# Designing a minibinder for D-aminoacyl-tRNA deacylase

The target is D-aminoacyl-tRNA deacylase from a Gammaproteobacteria bacterium.

Target sequence: MKLLIQRVSEASVTVESKTVASISKGVLILVGFDPLDSIEDINKLTKKLLSFKIFNDDRGRVGLSILEEKAEILIVPQVTLSVNTGKGNKPSFSQAAGPQKGLKLFNLFRDHIKDSYREAEAGIFGANMSVKLVNEGPITYWFES

Starting binder: GKELVIEYEKLKNINPSPEEAFKLFQKFIKEIRKKKKKRIPVELGDAFAELLLSKSLQELQNQ

The predicted pose of the binder on its target:
Amino acid sequence: MKLLIQRVSEASVTVESKTVASISKGVLILVGFDPLDSIEDINKLTKKLLSFKIFNDDRGRVGLSILEEKAEILIVPQVTLSVNTGKGNKPSFSQAAGPQKGLKLFNLFRDHIKDSYREAEAGIFGANMSVKLVNEGPITYWFES
Amino acid sequence: GKELVIEYEKLKNINPSPEEAFKLFQKFIKEIRKKKKKRIPVELGDAFAELLLSKSLQELQNQ
Repeated sequence: MKLLIQRVSEASVTVESKTVASISKGVLILVGFDPLDSIEDINKLTKKLLSFKIFNDDRGRVGLSILEEKAEILIVPQVTLSVNTGKGNKPSFSQAAGPQKGLKLFNLFRDHIKDSYREAEAGIFGANMSVKLVNEGPITYWFES
Repeated sequence: GKELVIEYEKLKNINPSPEEAFKLFQKFIKEIRKKKKKRIPVELGDAFAELLLSKSLQELQNQ
């Protein structure tokens, strides 16, 4: 399971000219699921996501977590993140989790964030999405399970 | 890193095919995974996020 995390002052997702998700101060997360990912990967990365320091404290230093800041979360499914390069360095198509498993894991990730913290805003799995964000910093993190 | 960002900037200006975008994505993944740090360099992270959100890569996800 892979996360690309950006600190934002705002972010939104538009599908067919309609805004389907929007946050203010928080994090935008691009998430990809590998074929062997499970609830254990979701639990591990959710724990890390909610506890690591990414927001500024009262002194202007990075010292607050998502939990401590009470920040919003926007998750966007990005199945291509789960790419293996294949054997022999030949060009090959992505070996991400299949569409049915990817959707199931995405919904489990949403449910686990909600159970652990608060409901996340979400993109639409399988849709063509326009994502708008203002990266505040900029600050970008990469997590792998 | 700087070479990948330059390659991305050139590629986005010509509206890449899904296959071209995917090959560049594979190079970004290799570069990011070499680094022991979780925080990505600013320009590399911005370029990689923009590539991932591109229409070219979204077409691959929907196929």

Every structure and binding outcome here comes from computation, not measurement.

## The binder's loop and second helix

In which direction does K to G at position 37 shift affinity? This binder loop lysine has no stable target contact.

Prediction: Sharply upward, and this variant becomes the working design. G37 takes over binder K38's backbone hydrogen bond with target W142, and K38 no longer sits near the like-charged target K48. Glycine's flexibility probably lets the loop fit better.

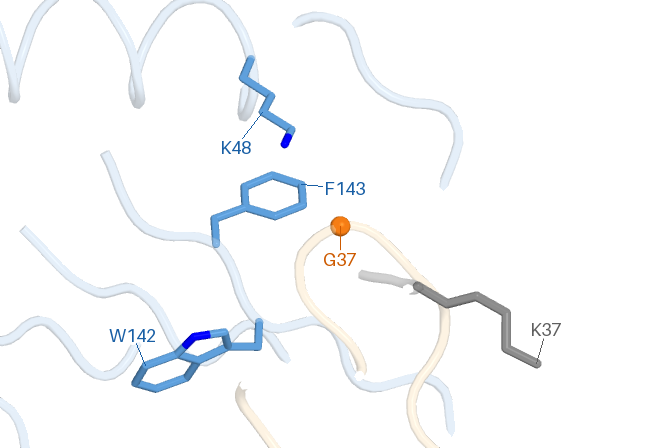
K to G at position 37 (old binder superimposed), with old in gray, new in orange, and target K48, W142 and F143 in blue. Dashes in these pictures mark polar contacts in a single prediction; the description keeps to bonds found in a majority of the models.

Is affinity lost with F to Y at position 22, G to E at 37, I to V at 40 and V to I at 42? Binder F22 touches target T80, V83 and P91; the others contact target P138 and T140 through W142.

Prediction: Yes, much is lost. E37 drops the backbone bond to target W142, and V40 no longer reaches that tryptophan. Either could contribute.

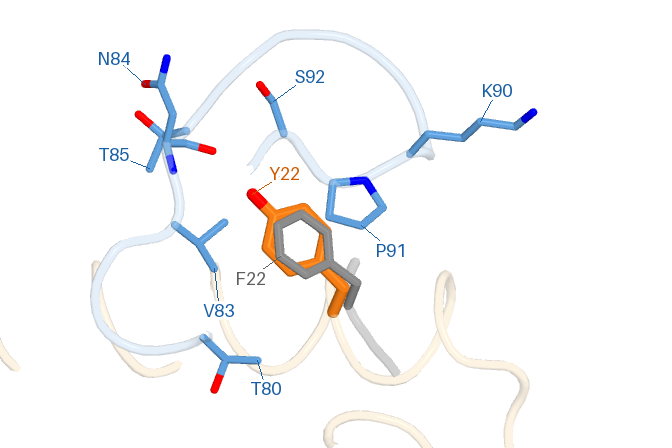
F to Y at position 22, near target V83, N84 and P91.

Does binding get worse or better with F to Q at position 25, Q to N at 26, R to Y at 33 and I to M at 40? Binder F25 meets target T80, L81 and T85, Q26 grazes the surface, and R33 and I40 contact the target's T140–E144 strand.

Prediction: Far worse, most likely. No reliable pose emerges, so contacts cannot explain why.

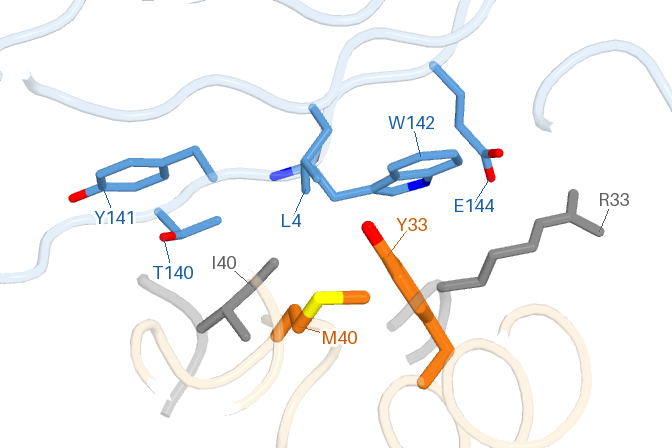
I to M at position 40 and R to Y at 33, overlaid on the earlier pose near target T140, W142 and E144.

Is I to L at position 32 harmful or helpful to the complex? The isoleucine rests against target W142.

Prediction: Very harmful. Leucine still touches W142, but binder R33 loses that contact and approaches the positive target K2. Isoleucine's branching may keep this cluster properly arranged.

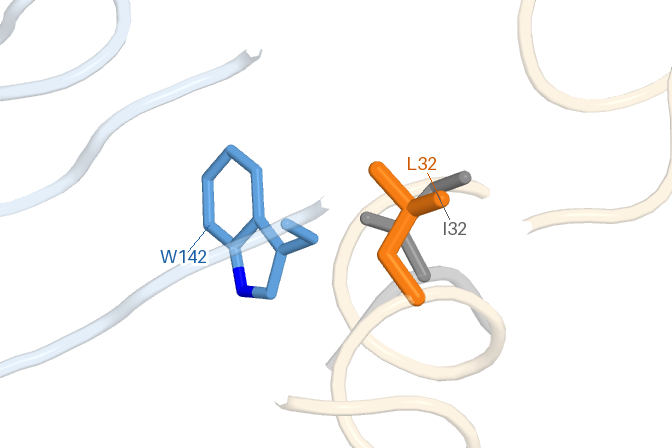
I to L at position 32, beside target W142.

Which way does R to Y at position 33 shift affinity? The arginine lies against target W142 and forms a salt bridge with target E144.

Prediction: Steeply downward, with no dependable pose. A plausible cause is that uncharged tyrosine cannot replace the salt bridge.

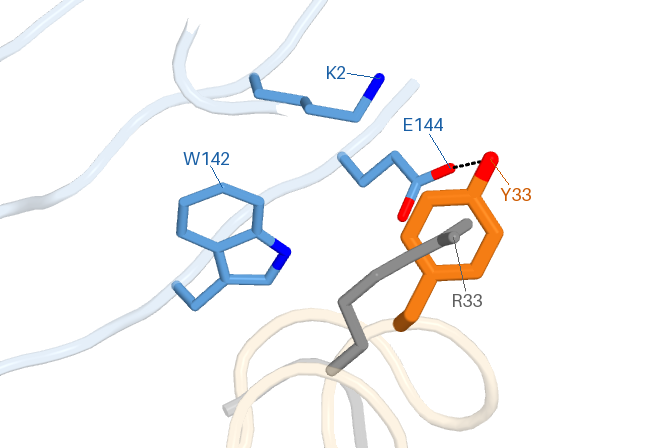
R to Y at position 33, near target K2, W142 and E144.

## The binder's aromatic contacts and loop

Is affinity lost with I to V at position 32, F to W at 48, Q to F at 58 and L to M at 60? Binder I32 and F48 share target W142, F48 also meets target L4, Q58 bonds to the backbone of target M129, and L60 grazes target F93.

Prediction: Yes, heavily. Positions 32 and 48 keep their partners, but F58 trades the hydrogen bond for packing against target A127 and N128, and binder Q61 loses its bond to target Q78. These polar losses may contribute.

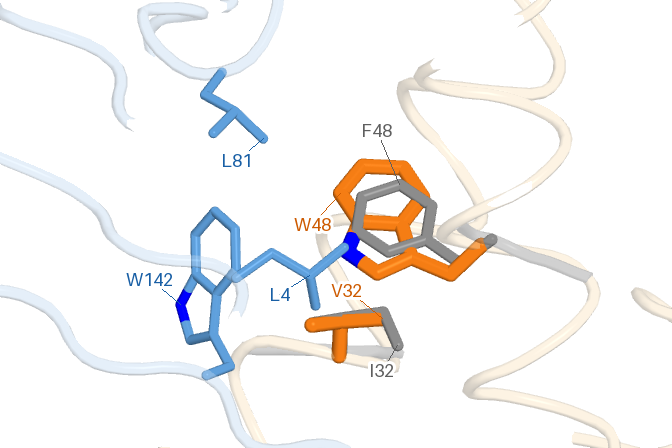
F to W at position 48 and I to V at 32, near target L4, L81 and W142.

Does binding worsen or improve with F to W at position 22, G to K at 37, R to L at 39 and D to Q at 46? In order, the old residues contact target T80, V83 and P91; W142; I139 and Y141; and P138.

Prediction: Worse, most likely. W22 keeps the same partners, but K37 loses the backbone bond and L39 loses target I139. Undoing the glycine mutation probably contributes.

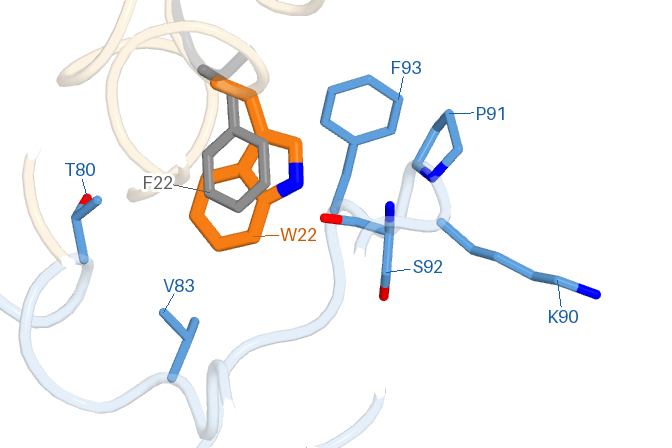
F to W at position 22, near target T80, V83 and P91.

Is R to I at position 39 harmful or helpful? The arginine lies along target I139 and Y141.

Prediction: Harmful. Isoleucine retains only Y141, as leucine does, suggesting that spanning both takes a long side chain.

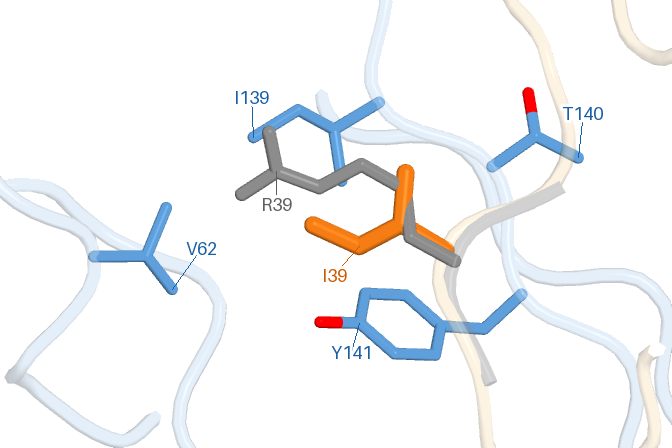
R to I at position 39, near target I139 and Y141.

In which direction does F to Y at position 22 alone shift affinity? The phenylalanine sits against target T80, V83 and P91.

Prediction: Neither; affinity is about unchanged, and the working design keeps F22. Tyrosine leaves T80 but touches target K90 and hydrogen-bonds to the backbone of target N84, apparently an even trade.

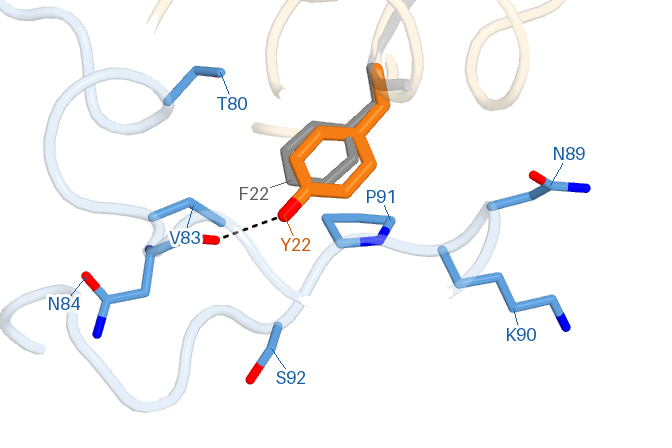
F to Y at position 22, near target T80, N84 and K90.

Does the variant with F to L at position 22 lose affinity? It removes the same ring from target T80, V83 and P91.

Prediction: Yes, affinity is lost. Leucine keeps V83 and P91 and exchanges T80 for target F93. This patch seems to prefer a broad aromatic face.

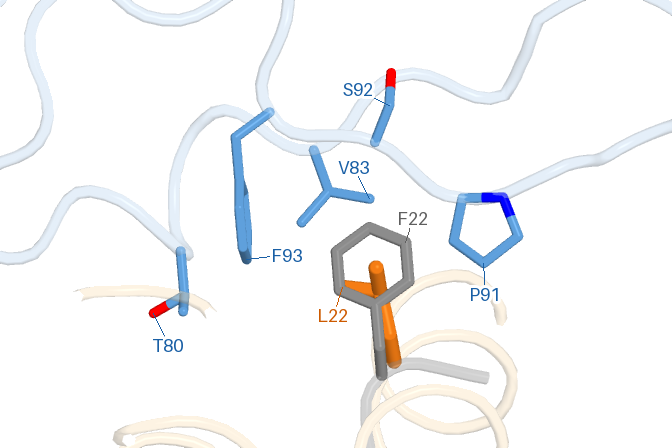
F to L at position 22, near target V83, P91 and F93.

## Contacts along the binder's helices

Does binding get worse or better with Q to V at position 61? The glutamine hydrogen-bonds to target Q78 and touches target V79.

Prediction: Worse, most likely. Valine contacts target V79 and F93, but that packing apparently cannot repay the lost hydrogen bond.

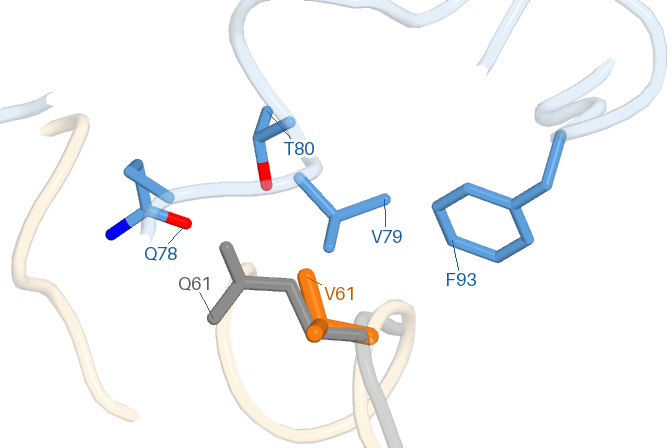
Q to V at position 61, near target Q78, V79 and F93.

Is it harmful or helpful to combine F to Y at position 25, Q to I at 26, R to V at 39 and L to D at 53? The first pair sits by target T85, binder R39 spans target I139 and Y141, and binder L53 meets target L30 and V131.

Prediction: Very harmful. The binder cannot be placed reliably. Putting a charge against nonpolar L30 and V131 is one suspect among these mutations.

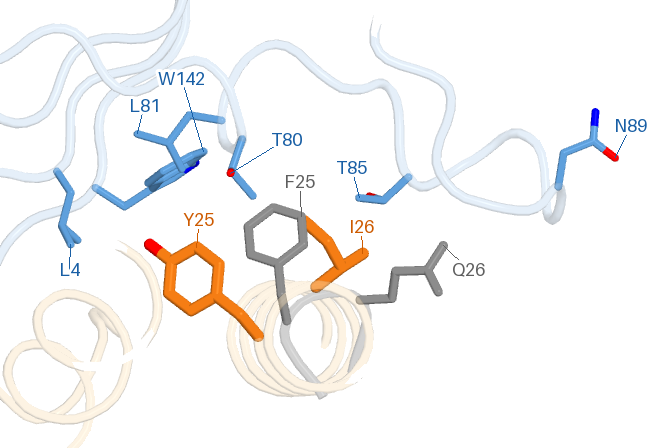
F to Y at position 25 and Q to I at 26, overlaid on the earlier pose near target T80, L81 and T85.

Which way does F to L at position 48 shift affinity? The ring bridges target L4 and W142.

Prediction: Sharply downward. Leucine reaches only L4, and binder R33 also loses W142. The smaller side chain probably underfills this hydrophobic site.

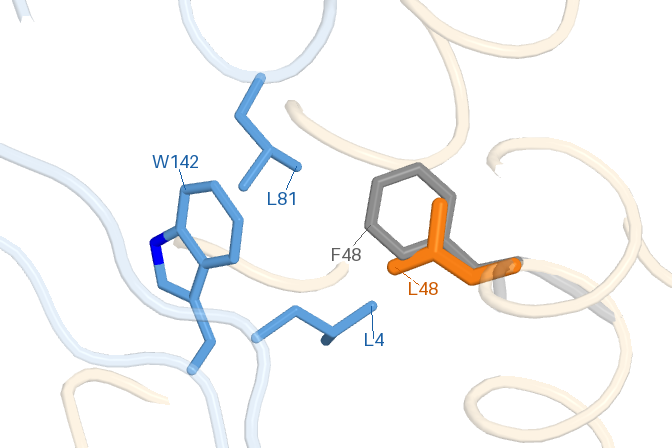
F to L at position 48, near target L4, L81 and W142.

Does the variant with V to P at position 42 lose affinity? The valine touches target P138.

Prediction: No, it gains affinity and becomes the working design. Proline also touches P138, so contacts do not explain the gain. Its rigid ring may steady the start of the binder's third helix.

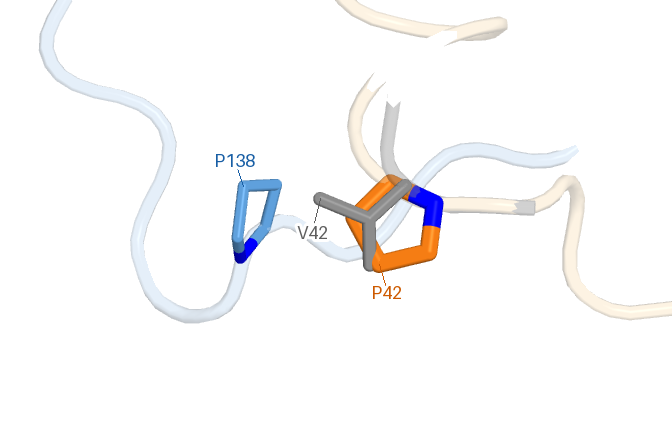
V to P at position 42, beside target P138.

## Target P91, F93 and the wider binding face

Is L to Y at position 60 harmful or helpful? The leucine now rests against target F93.

Prediction: Neither; it is roughly neutral and is not carried forward. Tyrosine also meets F93, which seems to accept either side chain.

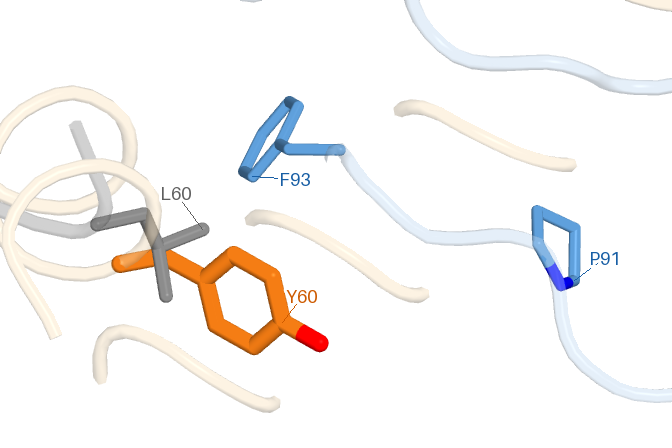
L to Y at position 60, near target P91 and F93.

Does binding worsen or improve with F to Y at position 22, R to K at 33, P to L at 42 and G to A at 45? In order, the old residues contact target V83 and P91; W142 and E144; P138; and, faintly, Q6 and T140.

Prediction: Far worse, most likely. A45 packs against target T140, but K33 loses the salt bridge and sits near target K2. That repulsion and the removal of proline may both count.

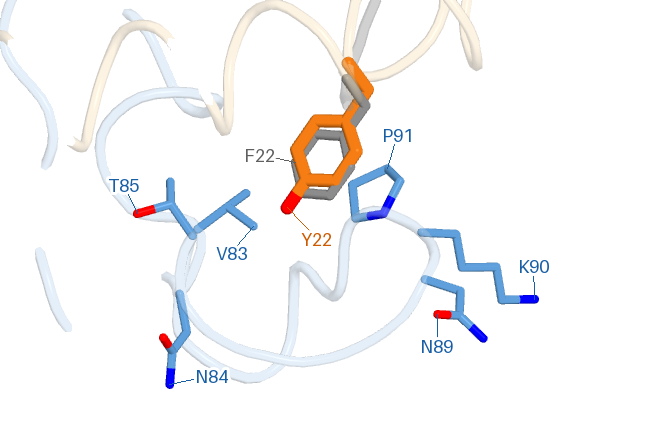
F to Y at position 22, near target V83, K90 and P91.

Which way does affinity move with F to Y at position 22, F to A at 25, D to R at 46 and F to L at 48? Their respective target partners are V83 and P91; T80; P138; and L4, L81 and W142.

Prediction: Downward. Y22 bonds to the target backbone at N84 and S92, but A25 and R46 make little contact, and L48 keeps only target L4. Since L48 is unfavorable alone, it probably contributes.

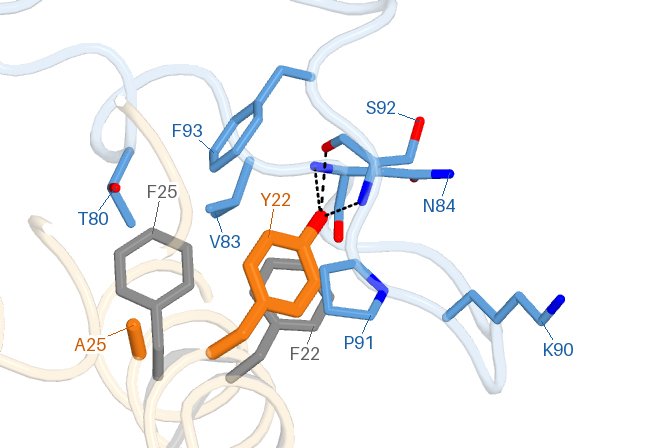
F to Y at position 22 and F to A at 25, near target T80, N84 and S92.

Is affinity lost with F to A at position 25, K to Y at 35, A to V at 49 and L to Y at 60? Binder F25 touches target T80, K35 has no stable partner, A49 grazes target L4 and Q6, and L60 meets target F93.

Prediction: No, affinity rises, and this becomes the working design. V49 packs against L4 and Q6, Y60 bonds to the backbone of target P91, and binder D46 bonds to Q6, although binder F48 leaves target W142. A25 and Y35 make little or no contact. Better filling near L4 may help, but no mutation can be credited alone.

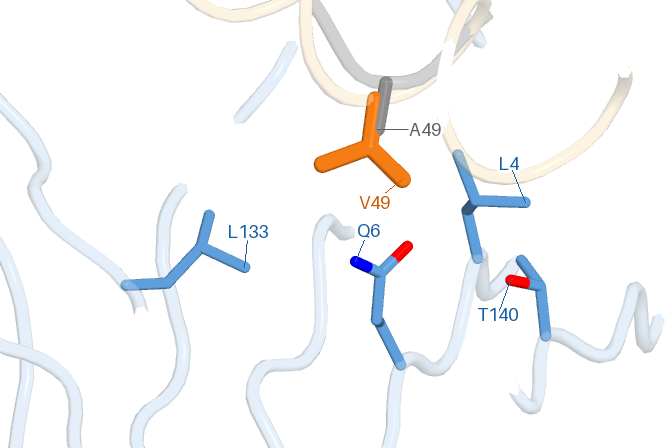
A to V at position 49, near target L4, Q6, L133 and T140.

## The whole interface

The best design carries A25, Y35, G37, P42, V49 and Y60, and is predicted to bind far better than the start.

Final binder: GKELVIEYEKLKNINPSPEEAFKLAQKFIKEIRKYKGKRIPPELGDAFVELLLSKSLQEYQNQ

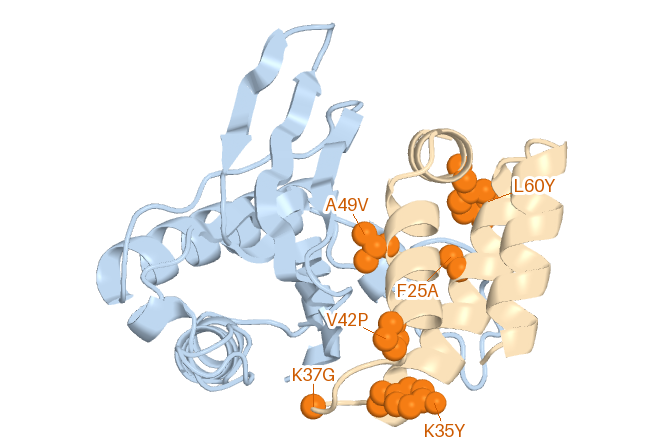
The final complex, with the target pale blue, the binder pale orange and side chains that differ from the start as orange spheres.

Along the target's P138–E144 stretch, the predictions favor backbone pairing through binder G37 and I40, a long R39 across target I139 and Y141, and proline at 42. Beside target W142, they favor isoleucine at 32 and arginine at 33, which also pairs with target E144.

On the nonpolar face formed by target L4, L30, L81 and V131, the favored design places binder F48, V49, L52 and L53. Target V83 and P91 suit phenylalanine or tyrosine at 22. Binder Q58, Q61 and N62 supply amide hydrogen bonds, while position 60 accepts leucine or tyrosine, and position 25 can be small, at least in the final combination.

The predictions disfavor leucine at 22, 32 or 48, tyrosine at 33, lysine at 37, isoleucine at 39 and valine at 61. Hydrophobicity alone appears insufficient: each side chain needs the shape, reach or polarity that matches its part of the target.